# Fitting a nanobody to steroid Delta-isomerase

A tryptophan sits on a strand of bacterial steroid Delta-isomerase, our target, in a site that also offers leucine, phenylalanine and proline. What should a nanobody put against such a surface?

Target sequence: MPDPVRMEAAVHEYVAAFADGSPERVAALFAEDATVEDPVGTPPHVGREAILVFYAESMKTGAKLTLEGPVRLTADHAVFPFSVHLHWEGSDKRVDVIDTFRFNENNQIIEMRAYFGPLNMHGFA

Starting nanobody: QVQLVESGGGLVQAGGSLRLSCAASGLTSEINSMAWFRRAPGKEREFVAAIFWDGGMTYYADSVKGRFTISRDHAKNTVSLQMNSLRPEDTAVYYCAANVDTRGSALFQIISPEYWGQGTRVTVSA

This is the structural model for those sequences.
Amino acid sequence: MPDPVRMEAAVHEYVAAFADGSPERVAALFAEDATVEDPVGTPPHVGREAILVFYAESMKTGAKLTLEGPVRLTADHAVFPFSVHLHWEGSDKRVDVIDTFRFNENNQIIEMRAYFGPLNMHGFA
Amino acid sequence: QVQLVESGGGLVQAGGSLRLSCAASGLTSEINSMAWFRRAPGKEREFVAAIFWDGGMTYYADSVKGRFTISRDHAKNTVSLQMNSLRPEDTAVYYCAANVDTRGSALFQIISPEYWGQGTRVTVSA
Repeated sequence: MPDPVRMEAAVHEYVAAFADGSPERVAALFAEDATVEDPVGTPPHVGREAILVFYAESMKTGAKLTLEGPVRLTADHAVFPFSVHLHWEGSDKRVDVIDTFRFNENNQIIEMRAYFGPLNMHGFA
Repeated sequence: QVQLVESGGGLVQAGGSLRLSCAASGLTSEINSMAWFRRAPGKEREFVAAIFWDGGMTYYADSVKGRFTISRDHAKNTVSLQMNSLRPEDTAVYYCAANVDTRGSALFQIISPEYWGQGTRVTVSA
């Protein structure tokens, strides 16, 4: 049974890892066989090695995350609203996202899903 | 080496339509995503539309939504852009872009495509 205090702490560590530009800190939150679907509707990245590559590439944008509200917690899920901020093509961009993390009994993320679509992307036009 | 070749540009009157195509060759792996960007005279290059090869998720800039449709042909490794209800402000060089080797996020693929074509000119007269 995952611990809700640790589930919430994982969300804050996720945000902090982006601030630090450390894909290794993000990957460390995941179980070895975890999946990342980002955004939902795209092929998932499977396994910690693939997840590390995914976040390493993503962090090359210089993206930083801002929590936009409280983390919602269930027995085994953390669900949180946040925004992605980056400077690209001479202007500031923002993407509004909701993530879900599902945790295993060892407080590791086993499934991450990111919810955003084209209407959530700002400054790209 | 991956190469992208655009076609279908030209001169068209406002309210008209054009269809752009881009063929990818020299691939070492399956396409992850392809996109169209454009550069109007005196302006920075801007995003137009993207499509992801698995699942077919599409993204559009606000300025073209409802008028442009991006589509893909798996067998020919080709992306197309159907441009309807064209306006003079759509006048630009249109560039094809692709992600083949990257494993980055959808956002990263839209923002920082790995490969670029030479561009095809679209001119929309009033």

None of these binders was made or tested; all structures and binding effects are predictions. Numbering runs sequentially along each chain, without an antibody scheme. Swapped residues always belong to the binder, in its CDR2 and CDR3 loops, and the residues they touch belong to the target.

## 1. Arg103Leu

Problem: Arg103 in CDR3 rests against target Val53. What does Arg103Leu do to affinity?

Solution: It lowers predicted affinity, and no reliable pose emerges. Leucine may lack the reach or polar tip this position needs.

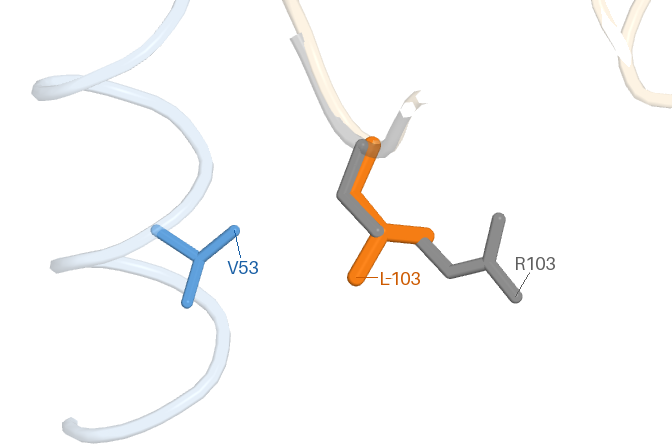
Arg103Leu beside Val53, with the old side chain gray, the new one orange and target residues blue. Dashes in these pictures mark polar contacts in a single prediction; the description keeps to bonds found in a majority of the models.

## 2. Thr102Arg + Leu107Ile

Problem: In CDR3, Thr102 grazes Glu57, while Leu107 meets Leu86, Val95 and Phe124. How does Thr102Arg + Leu107Ile affect binding?

Solution: Essentially no effect is predicted, so the starting design stays. Arg102 still grazes Glu57, and Ile107 meets Val95 and Phe116, perhaps trading one greasy patch for another.

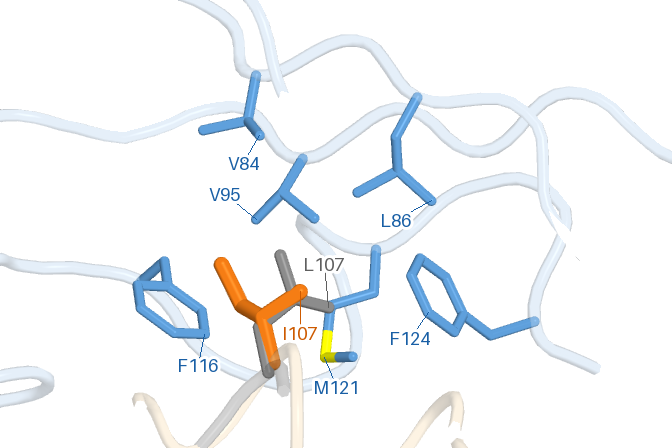
Leu107Ile among target Leu86, Val95, Phe116 and Phe124.

## 3. Gly104Tyr

Problem: Gly104 in CDR3 skims target Phe54, Glu57 and Ser58. Would you expect Gly104Tyr to destabilise the complex?

Solution: Yes, destabilisation is predicted, with no dependable pose. There is probably little room for a ring against this target helix.

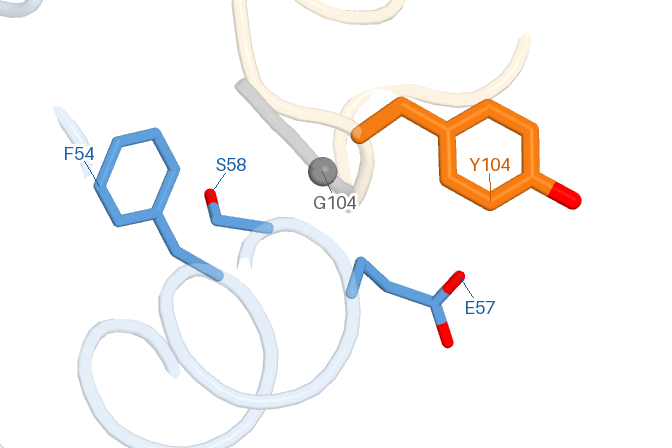
Gly104Tyr beside target Phe54, Glu57 and Ser58.

## 4. Phe108Ala + Ile111Val

Problem: In CDR3, Phe108 lies against Glu57, Lys60 and Thr61. Ile111 touches Leu86, Trp88 and Phe124, and its backbone hydrogen-bonds to Trp88. How does Phe108Ala + Ile111Val fare?

Solution: It fares better in the model and becomes the best design so far. Ala108 only skims the helix, Val111 meets Thr61 and Trp88, and binder Phe47 and Arg103 gain backbone hydrogen bonds to Glu89 and His45, respectively. Less bulk may let the binder settle differently, though this candidate cannot separate the swaps.

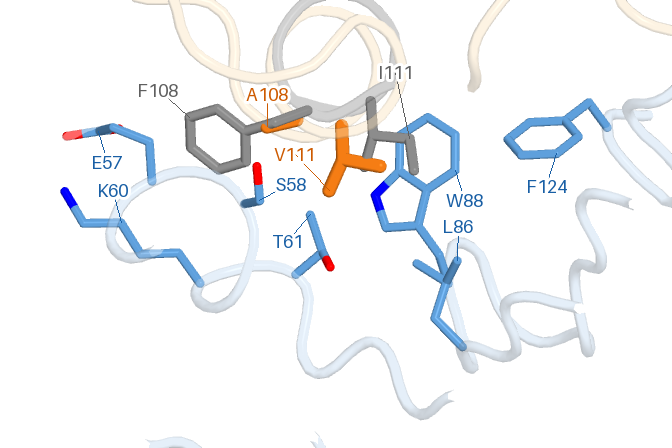
Phe108Ala + Ile111Val with target Glu57, Thr61, Leu86 and Trp88.

## 5. Val111Tyr

Problem: Val111 now nestles against Thr61 and Trp88. What does Val111Tyr do to affinity?

Solution: It sharply lowers predicted affinity, leaving no convincing pose. Tyrosine is probably too large for the space.

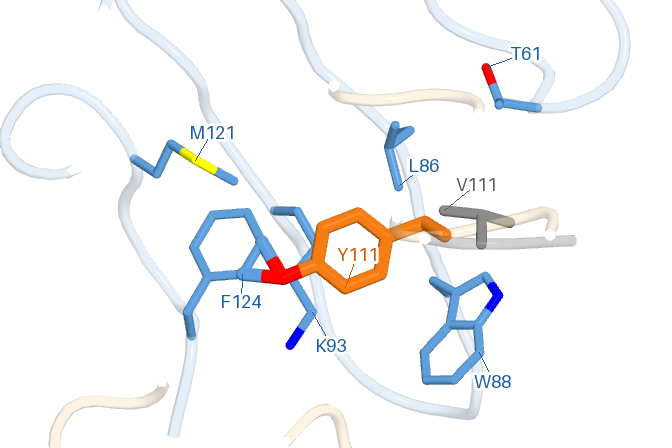
Val111Tyr among target Thr61, Leu86 and Trp88.

## 6. Arg103Lys

Problem: Arg103 now lies against His45 and hydrogen-bonds to it through the binder backbone. Does Arg103Lys change binding?

Solution: No real effect is predicted, and arginine stays. Lys103 moves to Val53, with contacts both gained and lost elsewhere. Another long, positive side chain seems an adequate substitute.

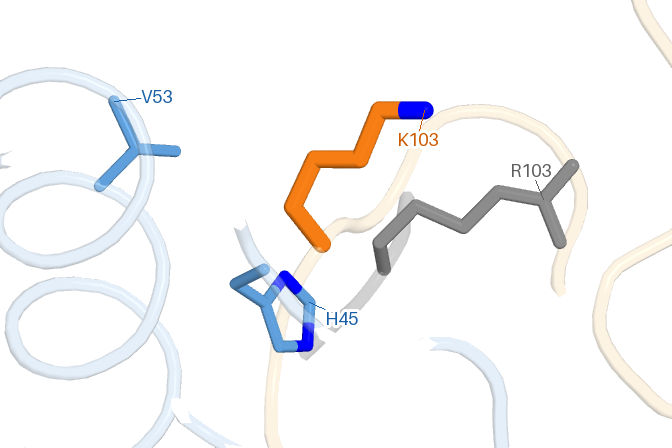
Arg103Lys with target His45 and Val53.

## 7. Asp54Phe

Problem: Asp54 in CDR2 sits against Pro43. Would you expect Asp54Phe to destabilise the complex?

Solution: No, stabilisation is predicted, and the swap is kept. The new ring also meets Pro43, and an aromatic face probably suits proline's nonpolar ring better than a carboxylate does. Binder Ile110 and Val111 also pick up Met121 and Leu86, respectively.

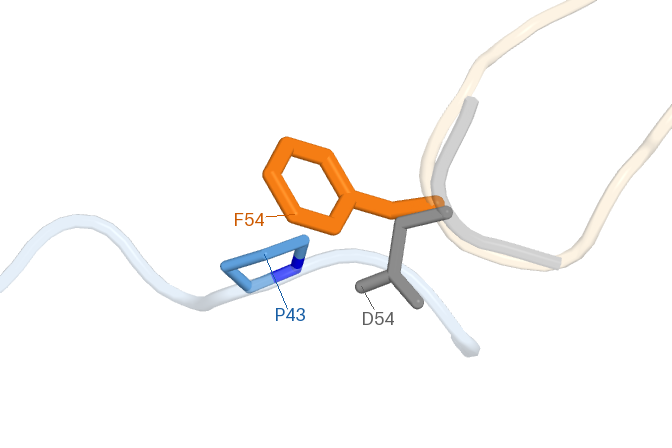
Asp54Phe beside target Pro43.

## 8. Met57Val

Problem: Met57 in CDR2 spans Pro39 and Pro118. How does Met57Val fare against the best design so far?

Solution: It is predicted to fare worse. Valine keeps only Pro118, suggesting that methionine's length is useful.

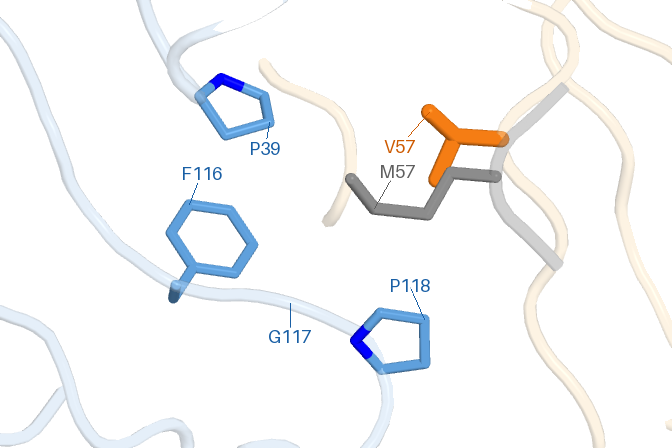
Met57Val with target Pro39 and Pro118.

## 9. Ala108Asn

Problem: Ala108 lightly brushes Glu57, Ser58 and Thr61. What does Ala108Asn do to affinity?

Solution: It greatly lowers predicted affinity, although Asn108 hydrogen-bonds to the backbone of Glu57. The contacts do not explain the drop; stripping water from the amide may cost more than the bond repays.

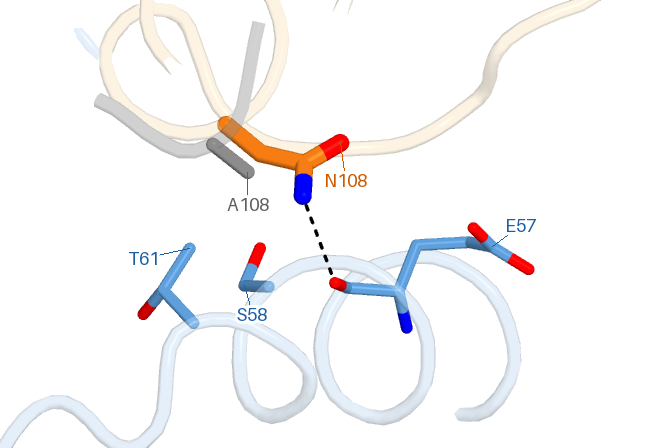
Ala108Asn beside target Glu57, Ser58 and Thr61.

## 10. Tyr59Asp

Problem: Tyr59 in CDR2 leans on Pro118 and Met121. How does Tyr59Asp affect binding?

Solution: It impairs modelled binding. Asp59 touches Phe124 and hydrogen-bonds to the backbone of Ala125, but leaves both former partners, and binder Val111 loses its backbone bond to Trp88. A charge probably suits this nonpolar patch poorly.

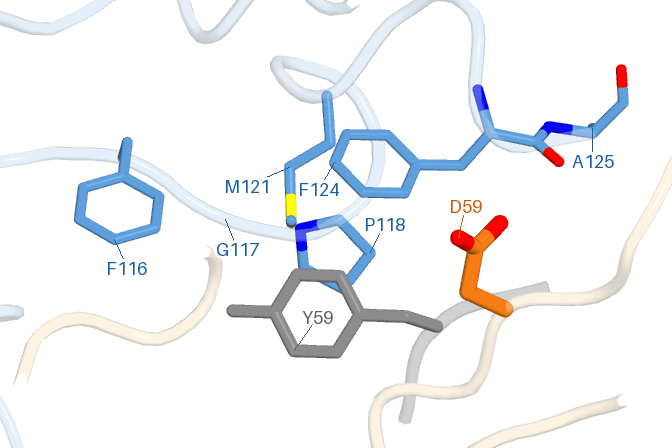
Tyr59Asp with target Pro118, Met121, Phe124 and Ala125.

## 11. Gly55Asp

Problem: Gly55 in CDR2 has no lasting contact with the target. Would you expect Gly55Asp to destabilise the complex?

Solution: No, the complex is predicted to be more stable, and the swap carries forward. Asp55 only grazes Gly41 and Thr42, which hardly explains the gain. Replacing glycine may steady the binder's loop.

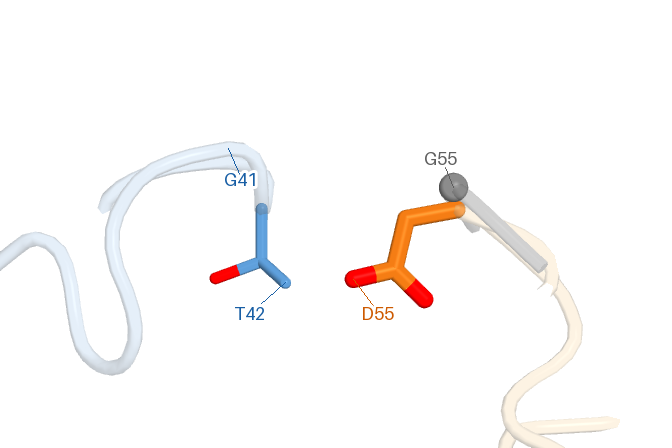
Gly55Asp beside target Gly41 and Thr42.

## 12. Val111Ile

Problem: Val111 touches Thr61 and Trp88, with a backbone hydrogen bond to the latter. How does Val111Ile, restoring the original residue, fare?

Solution: It fares worse in the model. Isoleucine keeps those contacts, but binder Phe47 loses Phe124. One extra carbon may nudge the framework away.

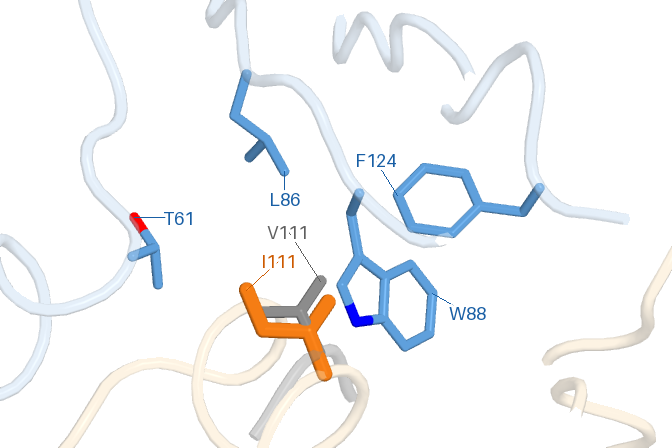
Val111Ile among target Thr61, Leu86, Trp88 and Phe124.

## 13. Val111Tyr

Problem: Val111 still meets Thr61 and Trp88. What does Val111Tyr do to affinity now that the binder carries Phe54 and Asp55?

Solution: It again lowers predicted affinity steeply, with no trustworthy pose. The CDR2 swaps apparently make no extra room here.

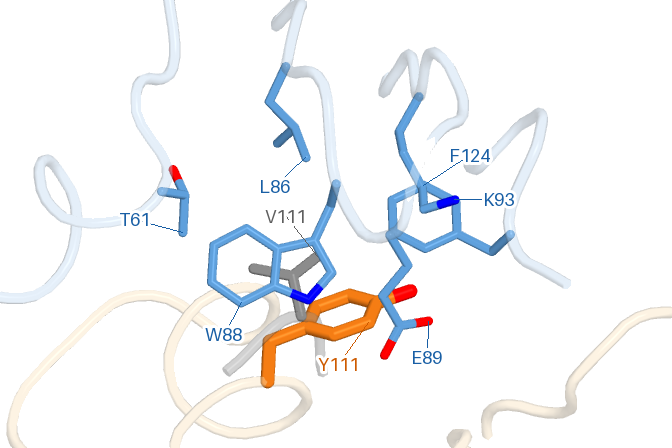
Val111Tyr with target Thr61, Trp88 and Glu89.

## 14. Asp55Gly + Val111Phe

Problem: Asp55 brushes Gly41 and Thr42, while Val111 sits against Thr61 and Trp88. Does Asp55Gly + Val111Phe change binding?

Solution: It severely impairs predicted binding, and the binder cannot be placed reliably. Crowding at 111 would fit the tyrosine results, but this candidate also undoes a favorable swap, so both may contribute.

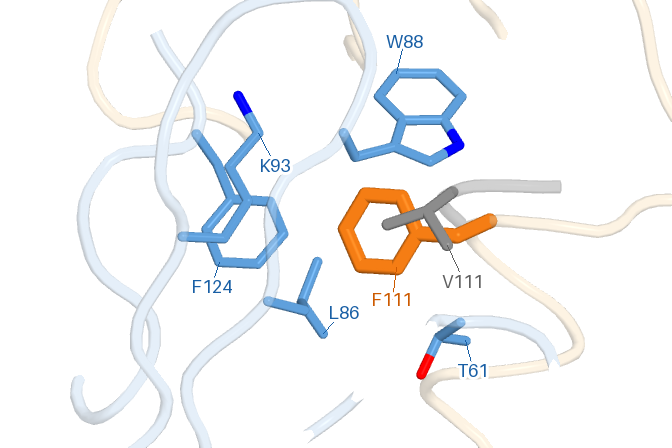
Val111Phe among target Thr61, Leu86 and Trp88.

## 15. Tyr59Ile

Problem: Tyr59 rests on Pro118 and Met121. Would you expect Tyr59Ile to destabilise the complex?

Solution: No, a large stabilisation is predicted, making this the best design so far. Ile59 keeps both partners and adds Phe124. Binder Asp55, Met57 and Thr102 settle against Thr42, Gly117 and Glu57, respectively, although some CDR3 contacts go. A compact, branched hydrocarbon seems to fit this patch better than a ring or a charge.

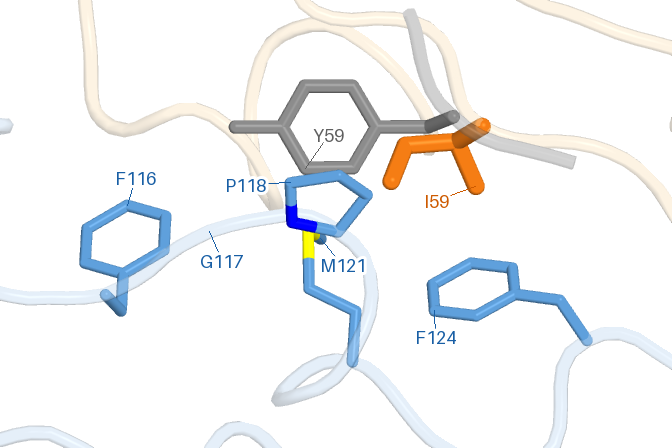
Tyr59Ile with target Pro118, Met121 and Phe124.

## 16. Met57Val + Ile59Tyr

Problem: Met57 covers Gly117 and Pro118, and Ile59 touches Pro118, Met121 and Phe124. How does Met57Val + Ile59Tyr fare?

Solution: It is predicted to fare worse. Val57 loses Gly117 and Tyr59 loses Phe124, and a new salt bridge from binder Arg45 to Glu89 apparently cannot compensate. Both residues were also the poorer choice in single swaps.

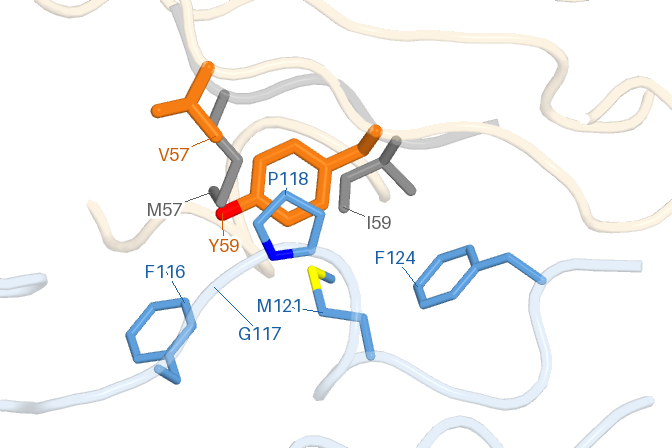
Met57Val + Ile59Tyr with target Gly117, Pro118, Met121 and Phe124.

## 17. Ile59Tyr + Thr102Arg

Problem: Ile59 meets Pro118, Met121 and Phe124, while Thr102 touches and hydrogen-bonds to Glu57. What does Ile59Tyr + Thr102Arg do to affinity?

Solution: It lowers predicted affinity. Tyr59 trades Phe124 for Gly117, and Arg102 turns to Pro43, hydrogen-bonding to its backbone. From this candidate alone, either swap could be responsible.

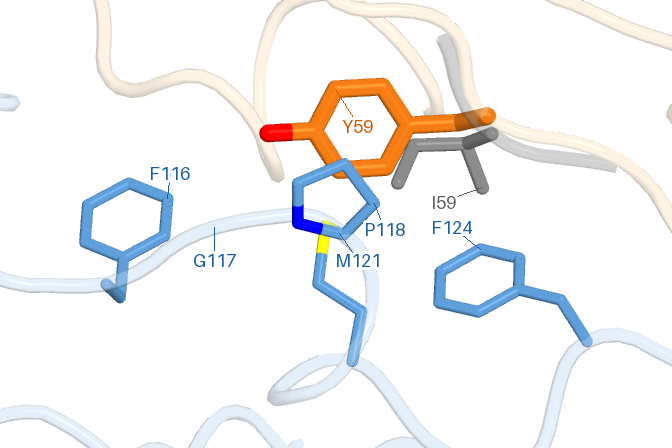
Ile59Tyr with target Gly117, Pro118, Met121 and Phe124.

## 18. Thr102Arg

Problem: Thr102 hydrogen-bonds to Glu57. How does Thr102Arg alone affect binding?

Solution: Essentially no effect is predicted, so threonine stays. Arg102 forms a salt bridge with Glu57, perhaps an even exchange for the hydrogen bond. That points to Ile59Tyr as the likelier cause of the previous loss.

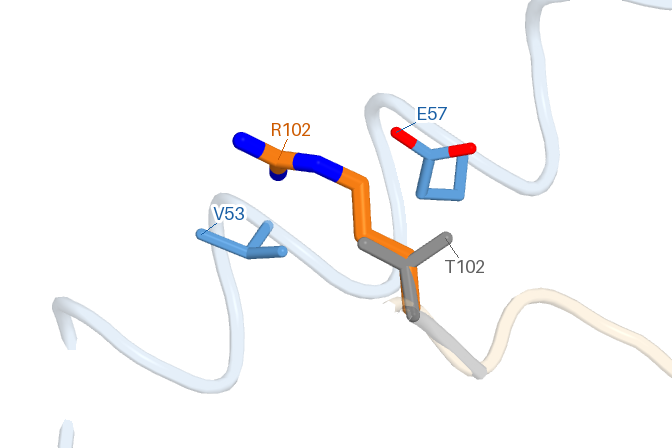
Thr102Arg with target Val53 and Glu57.

## What this target wants

The best design overall is candidate 15, carrying Asp54Phe + Gly55Asp + Tyr59Ile + Phe108Ala + Ile111Val. It is predicted to bind far better than the start, with a confidently modelled interface.

Final nanobody: QVQLVESGGGLVQAGGSLRLSCAASGLTSEINSMAWFRRAPGKEREFVAAIFWFDGMTIYADSVKGRFTISRDHAKNTVSLQMNSLRPEDTAVYYCAANVDTRGSALAQIVSPEYWGQGTRVTVSA

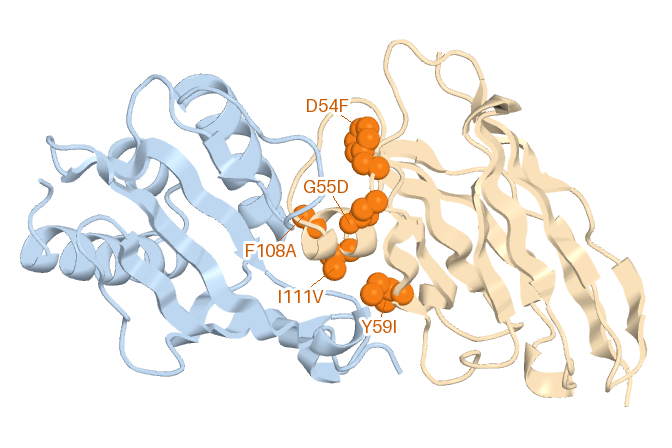
The final complex, with the target pale blue, the binder pale orange and side chains that differ from the start as orange spheres.

The predictions favor close nonpolar packing around target Trp88, Leu86 and Phe124, supplied by binder Leu107, Ile110 and Val111 and framework Phe37 and Phe47. In CDR2, they favor branched Ile59 against Pro118, Met121 and Phe124, long Met57 over Gly117 and Pro118, aromatic Phe54 on Pro43, and Asp55 beside Thr42.

Polar positions in CDR3 allow some choice: threonine or arginine at 102, and arginine or lysine at 103. Against the target helix, the predictions favor keeping Gly104 and Ala108 small. They disfavor tyrosine at 104, asparagine at 108, leucine at 103, valine at 57, aspartate at 59 and, most consistently, side chains larger than valine at 111.